The target is an immunoglobulin V-set domain-containing protein from Testudinoidea, a group of turtles, and the sequence may be just one domain of it: MAQSQPQEWGLAMGRAMELSGILGGSVTFPLEIPAAEQFEIAAWTVNTNSLVTVTPGKPPNVVLIDKKNYHGRLRILDESYSLQITHLRMEDTGQYRADVNTDKGSVTKRFTLRVYSKSALTQQGALLYPMSPFCTSL

The binder is a nanobody, numbered sequentially along its chain, and it starts as: QVQLQESGGGLVQAGGSLRLSCAASGNGFSELIIGWYRQAPGKEREFVAGIYRTTTNYADSVKGRFTISRDNAKNTVYLQMNSLKPEDTAVYYCAASYPEGYYEYWGQGTQVTVSS

Predicted complex (target, then binder):
């Protein structure tokens, strides 16, 4: 039996990285640009809207596009150019995409972010904490 | 790391044919999902055709006119475009990913212009 085919391979070719965040916390969208490649630009989108563009610099040159929703809450990590959102809101839940150009070509990475409240996260504690104590149930 | 280079674009009259090539560098070509996308001026980039191993898929607008194929010995994917129409005018991009990978690799594109 051949390996299963990607279901929507003509619409989305790569897997989206699943990320979770806690309301009020922070999350990092990692970029892994090979050291042998020279970073030129990253364009970030959320759902279908432009979010931020980043070009090389010390510190990186950042142009925030979605100022209404993200002012003061985005950071670009100096060494990796990864995106970080701080002070997470429930509305930050969504589909994120990085379109990255280097001297070797263009790459796209996709992410699905879900933001949870502390109450919902406590109900799903098995996702973030060790399994419940086993000694209390026989 | 995958690098992609398209070639074979050009100017052709309606009803004509072109064959696009996408040469891939790196190991593991036979395991790549490879596809063609196109973007006309002022429009969003859209899927045209894809191939994974021997399985192919086509956008409805090109079924019966376009054929995607691959040559693993040459690390190359082809798009044979027949019965071309002016609405096929676009920049054609080759894209690739691994089935379990998080990255989509893109070529720089090749222009196809179909004149009436």
């Amino acid at each position: 039996m051949a390996q299963s085919q990607p279901q929507e391979w003509g619409l989305a070719m790569g897997r989206a990285m699943e990320l979770s965040g806690i309301l009020g916390g922070s999350v990092t969208f990692p970029l892994e640009i090979p050291a042998a490649e020279q970073f030129e630009i990253a364009a970030w989108t959320v759902n279908t809207n432009s979010l931020v563009t980043v070009t090389p610099g010390k510190p990186p040159n950042v142009v925030l596009i979605d100022k209404k929703n993200y002012h003061g809450r985005l950071r670009i990590l100096d060494e990796s150019y990864s995106l970080q959102i701080t002070h997470l809101r429930m509305e930050d839940t969504g589909q994120y995409r990085a379109d990255v150009n280097t001297d070797k070509g263009s790459v796209t990475k996709r992410f699905t972010l879900r933001v949870y409240s502390k109450s919902a996260l406590t109900q799903q504690g098995a996702l973030l904490y060790p399994m419940s104590p086993f000694c209390t149930s026989l | 790391q995958v690098q992609l280079q398209e070639s074979g674009g050009g100017l052709v009259q309606a009803g004509g044919s072109l064959r696009l090539s996408c040469a891939a560098s790196g190991n593991g070509f036979s395991e790549l999902i490879i596809g063609w996308y196109r973007q006309a001026p002022g429009k969003e980039r859209e899927f045209v055709a894809g191939i994974y191993r021997t399985t192919t898929n086509y956008a409805d607008s090109v079924k019966g006119r376009f054929t995607i194929s691959r040559d693993n010995a040459k690390n190359t994917v082809y798009l044979q475009m027949n019965s071309l129409k002016p609405e096929d005018t676009a920049v054609y991009y080759c894209a690739a990913s691994y089935p379990e990978g998080y990255y989509e690799y893109w070529g720089q594109g090749t222009q196809v212009t179909v004149s009436s």

The site on the target joins a helix bearing Trp9 and Met13, a loop bearing Arg15, and a strand running from Ser106 to Arg110. At the outset, the binder's CDR1, CDR2 and framework meet the helix, while CDR3 reaches all three parts. Nothing here is tested at the bench: every structure and every effect on binding is a model's prediction.

What happens when the binder's CDR3 takes p.Glu100Leu?

Prediction: It scores below the starting design, which remains the running best. Glu100 only grazes target Arg15, yet with leucine the binder cannot be placed with confidence. An acid may suit this positively charged neighbour better than a hydrocarbon does, though so faint a contact explains little.

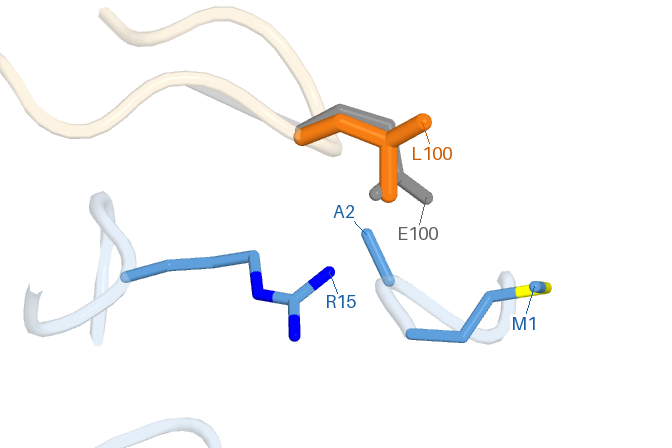
p.Glu100Leu near target Met1, Ala2 and Arg15, with the old side chain gray, the new one orange and target residues blue. In every panel, a dashed line is a polar contact in that particular model; the description keeps to bonds found in a majority of the models.

How does p.Tyr52Asn in CDR2 fare?

Prediction: It comes out about level with the running best and is not kept. Tyr52 rests against target Trp9, whereas the smaller asparagine makes no lasting contact. New hydrogen bonds from binder Ser97 and Tyr103 may compensate, or the ring may simply contribute little.

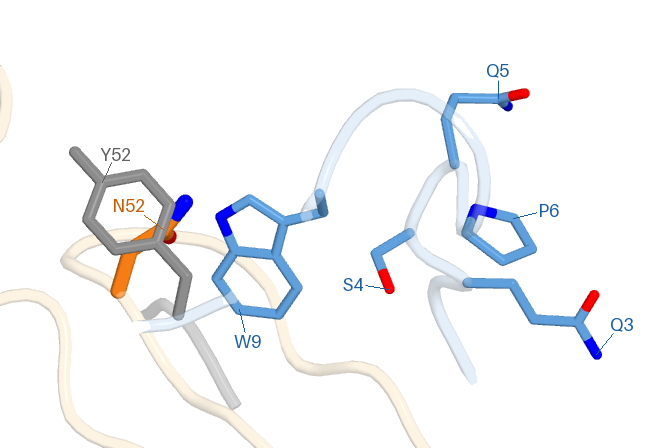
p.Tyr52Asn beside target Gln5, Pro6 and Trp9.

What does p.Ile33Val do in CDR1?

Prediction: There is no real change, and Ile33 stays. Valine preserves the packing against target Trp9 and Met13 and also touches Pro6. Either branched, nonpolar side chain seems to fit this face of the helix.

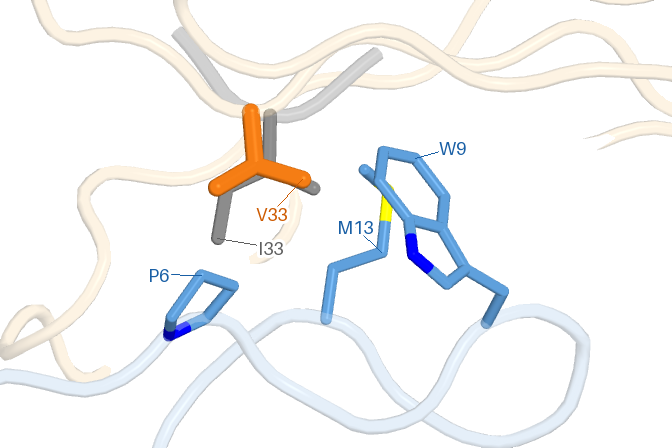
p.Ile33Val with target Pro6, Trp9 and Met13.

What comes of p.Ile33Trp+p.Ile34Val+p.Gly101Asp, spanning CDR1 and CDR3?

Prediction: The design scores far below the running best and is dropped. Beforehand, Ile33 lies against target Trp9 and Met13, Ile34 brushes Met13, and Gly101 shares a backbone hydrogen bond with Arg15. Afterwards, no reliable arrangement emerges. Tryptophan may crowd the helix, or aspartate may strain the loop, but this step cannot separate the mutations.

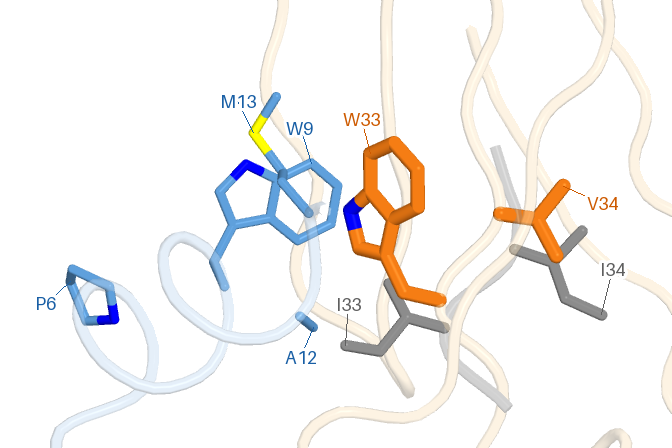
p.Ile33Trp and p.Ile34Val near target Pro6, Trp9, Ala12 and Met13.

How does the binder respond to p.Tyr103Asp in CDR3?

Prediction: It scores above the running best and takes its place. Tyr103 packs against target Val107 and Lys109, hydrogen bonding to that lysine and to the backbone of Glu32. Aspartate gives up the Glu32 bond but keeps the packing and forms a salt bridge with Lys109. Pairing opposite charges is the likely source of the gain.

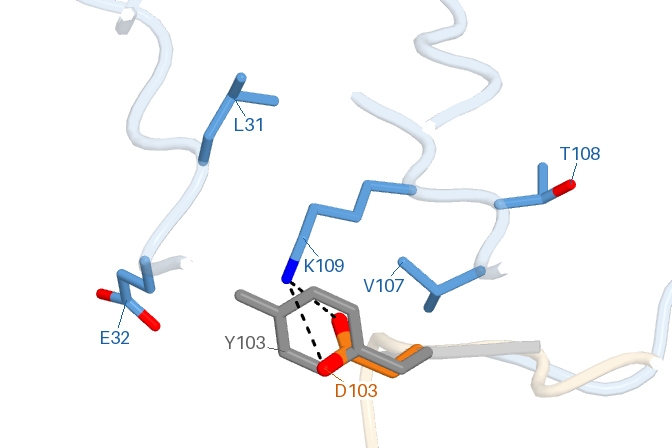
p.Tyr103Asp among target Glu32, Val107, Thr108 and Lys109.

What follows from p.Gly50Ala+p.Tyr52Phe+p.Asp103Gly, in CDR2 and CDR3?

Prediction: This falls far below the running best, so none of it is kept. The binder shifts, and Gly103 makes a backbone bond with target Arg15 in place of aspartate's contacts with Val107 and Lys109. Phe52 holds on to Trp9 but loses Pro6, and Ala50 merely skims the helix. The missing salt bridge is a plausible cause, though the CDR2 mutations may share the blame.

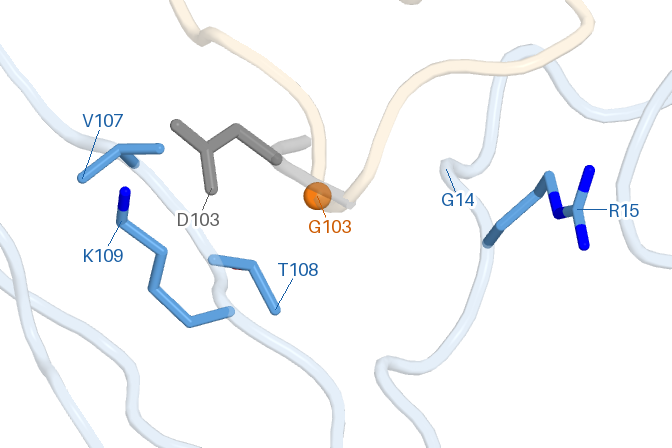
p.Asp103Gly with target Arg15, Val107 and Lys109.

What is the effect of p.Ile51Leu in CDR2?

Prediction: The design ties with the running best, which keeps Ile51. Both isomers sit at the very edge of target Trp9, so moving the branch point probably changes little that the target can feel.

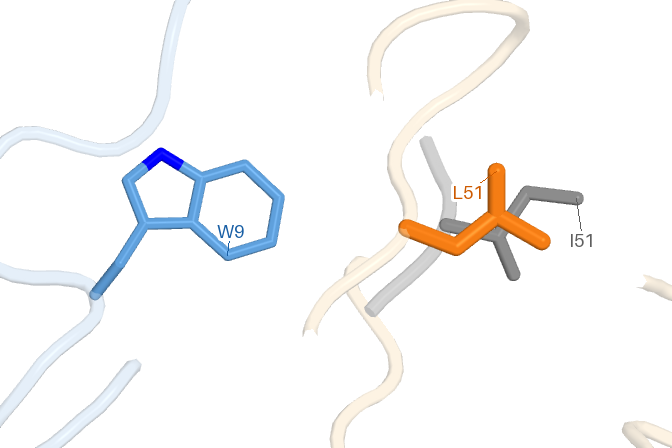
p.Ile51Leu near target Trp9.

Where does p.Asn57Tyr+p.Ala95Val+p.Glu100Asp, in CDR2 and CDR3, leave the design?

Prediction: It scores above the running best, and all three mutations carry forward. Asn57 touches only target Trp9, while tyrosine's broad ring also covers Ser4 and Glu8. Val95 packs against Met13, which alanine hardly reaches. At position 100, a salt bridge that glutamate by now makes with Arg15 gives way to a backbone hydrogen bond.

The binder also settles differently: its framework Tyr37 leaves Met13 to hydrogen bond with Trp9, and its Tyr52 lets go of Trp9. Fuller coverage of the helix may explain the gain, but no mutation is isolated here.

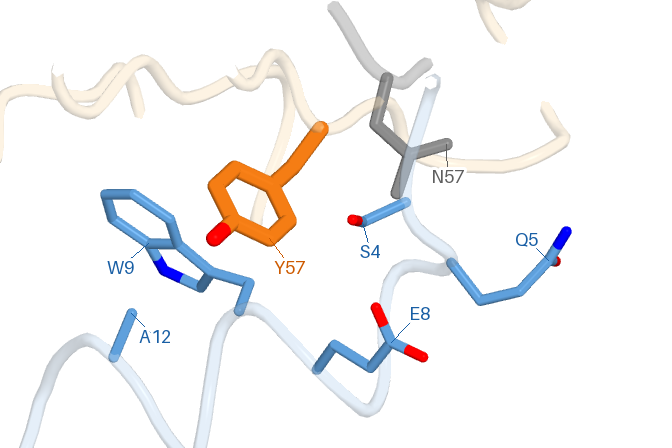
p.Asn57Tyr with target Ser4, Glu8 and Trp9.

What happens with p.Gly35Thr in CDR1?

Prediction: It lands far below the running best and is discarded. Glycine is scarcely in contact with target Trp9, whereas threonine hydrogen bonds to it and packs against both Trp9 and Met13. However, binder Tyr37 loses its hold on Trp9, and binder Thr56 loses a backbone bond to Ser4. Glycine probably leaves room that the tryptophan needs, so the new contacts displace better ones.

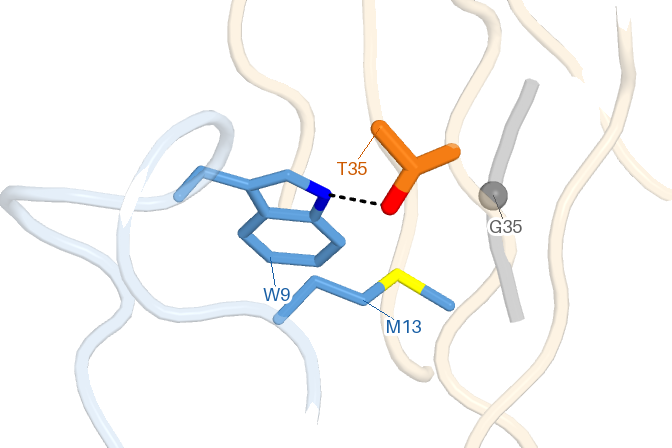
p.Gly35Thr beside target Trp9 and Met13.

How does p.Gly101Val in CDR3 compare?

Prediction: Valine scores below the running best, so Gly101 remains. Each only brushes target Arg15, and the contacts do not account for the drop. The loop may need a backbone shape that glycine adopts easily and branched valine resists.

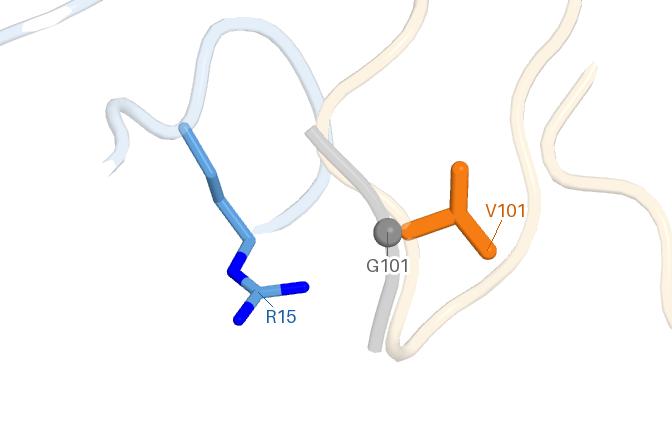
p.Gly101Val near target Arg15.

What results from p.Tyr57Lys+p.Val95Ala+p.Tyr102Ser, across CDR2 and CDR3?

Prediction: The combination scores far below the running best and is set aside. Lys57 reaches target Trp9 but not Ser4 or Glu8, and Ala95 loses Met13. Tyr102 hydrogen bonds to Arg15 and lies across Arg15, Ala16 and Met17, where serine manages only glancing contact. The binder shifts, and its Tyr37 releases Trp9. Thinner packing in several places probably adds up, with each share unknown.

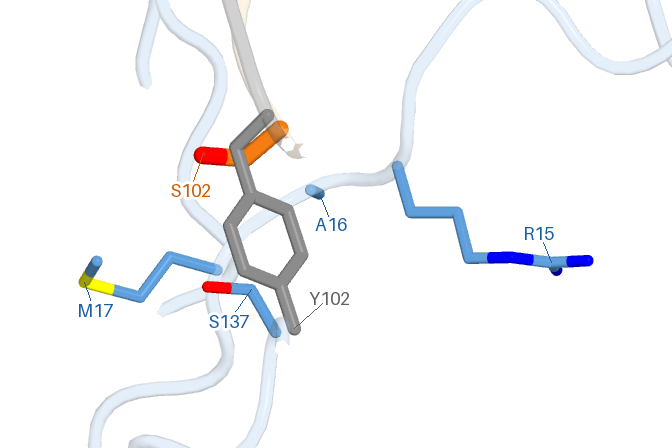
p.Tyr102Ser with target Arg15, Ala16 and Met17.

What about p.Gly50Ala+p.Val95Thr+p.Ala96Val, in the same two loops?

Prediction: The running best stands, with this design far below it. Val95 packs against target Met13, while Gly50 and Ala96 lightly touch Trp9 and Met13 respectively. None of the replacements keeps a stable contact, and the binder moves, pulling its Tyr37 off Trp9 and its Phe47 off Pro6. Threonine's hydroxyl may suit methionine poorly, or the added bulk at 50 or 96 may disturb the fit.

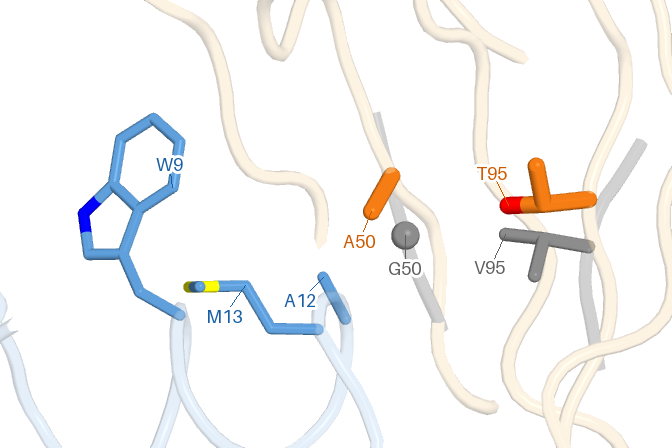
p.Val95Thr and p.Gly50Ala near target Trp9, Ala12 and Met13.

What does p.Glu104Leu in CDR3 bring?

Prediction: Leucine scores above the running best and is carried forward. Glu104 touches target Met13, hydrogen bonds to the backbone of Gly14 and forms a salt bridge with Arg110. Leucine surrenders those polar links but packs against Met13, Thr108 and Arg110, and the backbone pairing with Thr108 survives. This spot between helix and strand seems to reward nonpolar filling over charge, perhaps because glutamate must shed water to enter it.

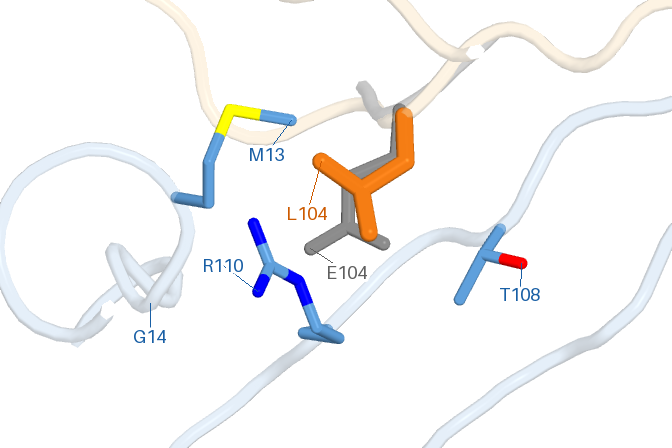
p.Glu104Leu among target Met13, Gly14, Thr108 and Arg110.

How does p.Asp100Glu in CDR3 turn out?

Prediction: It scores about the same as the running best, and Asp100 stays. Either acid now only skirts target Arg15, so length seems unimportant. This suggests that the earlier gain from three joint mutations owed more to positions 57 and 95.

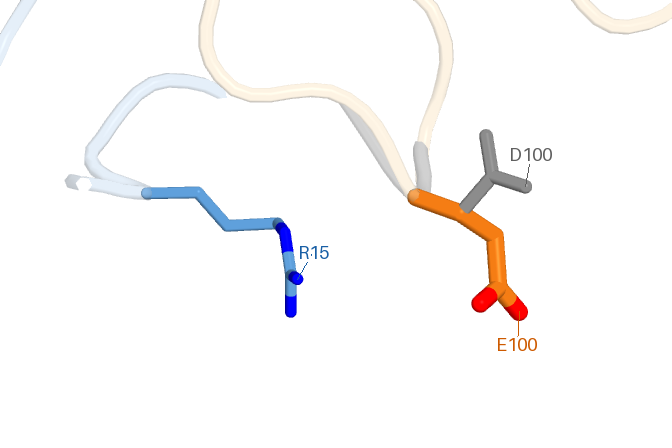
p.Asp100Glu near target Arg15.

What is the outcome of p.Gly101Tyr+p.Tyr102Met+p.Tyr105His, all in CDR3?

Prediction: The design drops far below the running best and is not kept. Tyr101 loses the backbone hydrogen bond that glycine makes to target Arg15 in the running best. Met102 still touches Arg15 and Met17, but loses Ala16 and a backbone bond to Arg110. His105 only grazes Val107, against which tyrosine packs. The loop appears to loosen along its length, and no single mutation can be blamed.

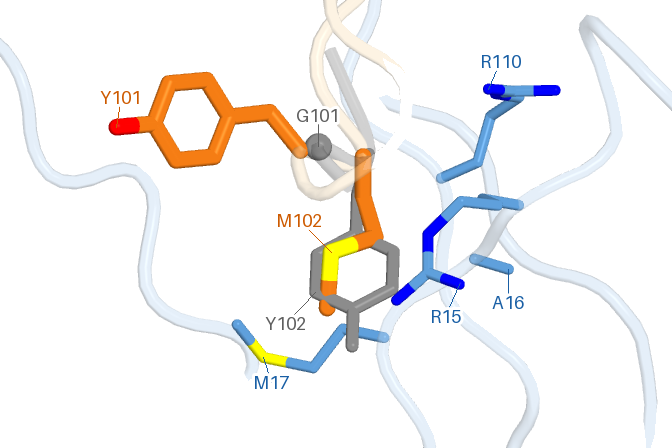
p.Tyr102Met and p.Gly101Tyr with target Arg15, Ala16, Met17 and Arg110.

The best design overall carries p.Asn57Tyr+p.Ala95Val+p.Glu100Asp+p.Tyr103Asp+p.Glu104Leu. It scores far above the starting design, and its interface is predicted with confidence.

Its sequence is: QVQLQESGGGLVQAGGSLRLSCAASGNGFSELIIGWYRQAPGKEREFVAGIYRTTTYYADSVKGRFTISRDNAKNTVYLQMNSLKPEDTAVYYCVASYPDGYDLYWGQGTQVTVSS

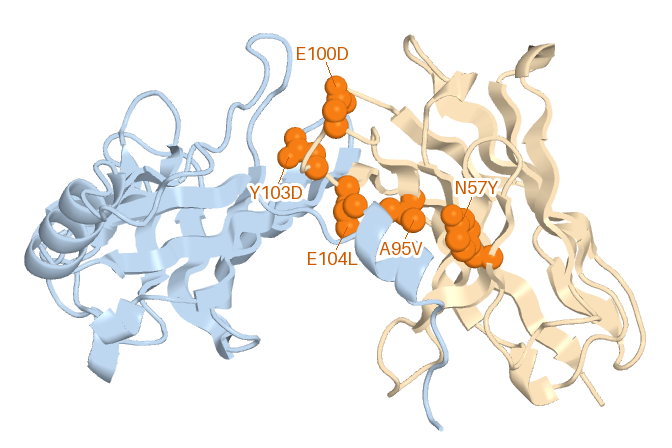
The whole final complex, with the target pale blue, the binder pale orange and side chains that differ from the start as orange spheres.

What does this target want from a binder?

On the helix, the predictions favor nonpolar and aromatic side chains around target Trp9 and Met13. In the binder, that means isoleucine or valine at 33, Phe47, Tyr57 and Val95, with Tyr37 hydrogen bonding to Trp9. The evidence for Tyr57 and Val95 comes only from combined mutations, and positions 37 and 47 are never varied.

Along the strand, the predictions favor aspartate at binder position 103, facing target Lys109, and leucine at 104, against Met13, Thr108 and Arg110. These are the gains traceable to single mutations. The backbones of binder Leu104 and Trp106 pair with the strand, while Tyr102 covers target Arg15 to Met17 and Tyr105 covers Val107. Either acid serves at binder position 100, and the swaps tested singly at 51 and 52 make little difference.

The predictions argue against filling the space at binder Gly35, replacing Gly101, or putting leucine at 100. Alanine at 50 and tryptophan at 33 are suspect too, although they appear only alongside other mutations. Above all, the favored designs leave room for target Trp9, pack closely around Met13 and offer Lys109 an opposite charge.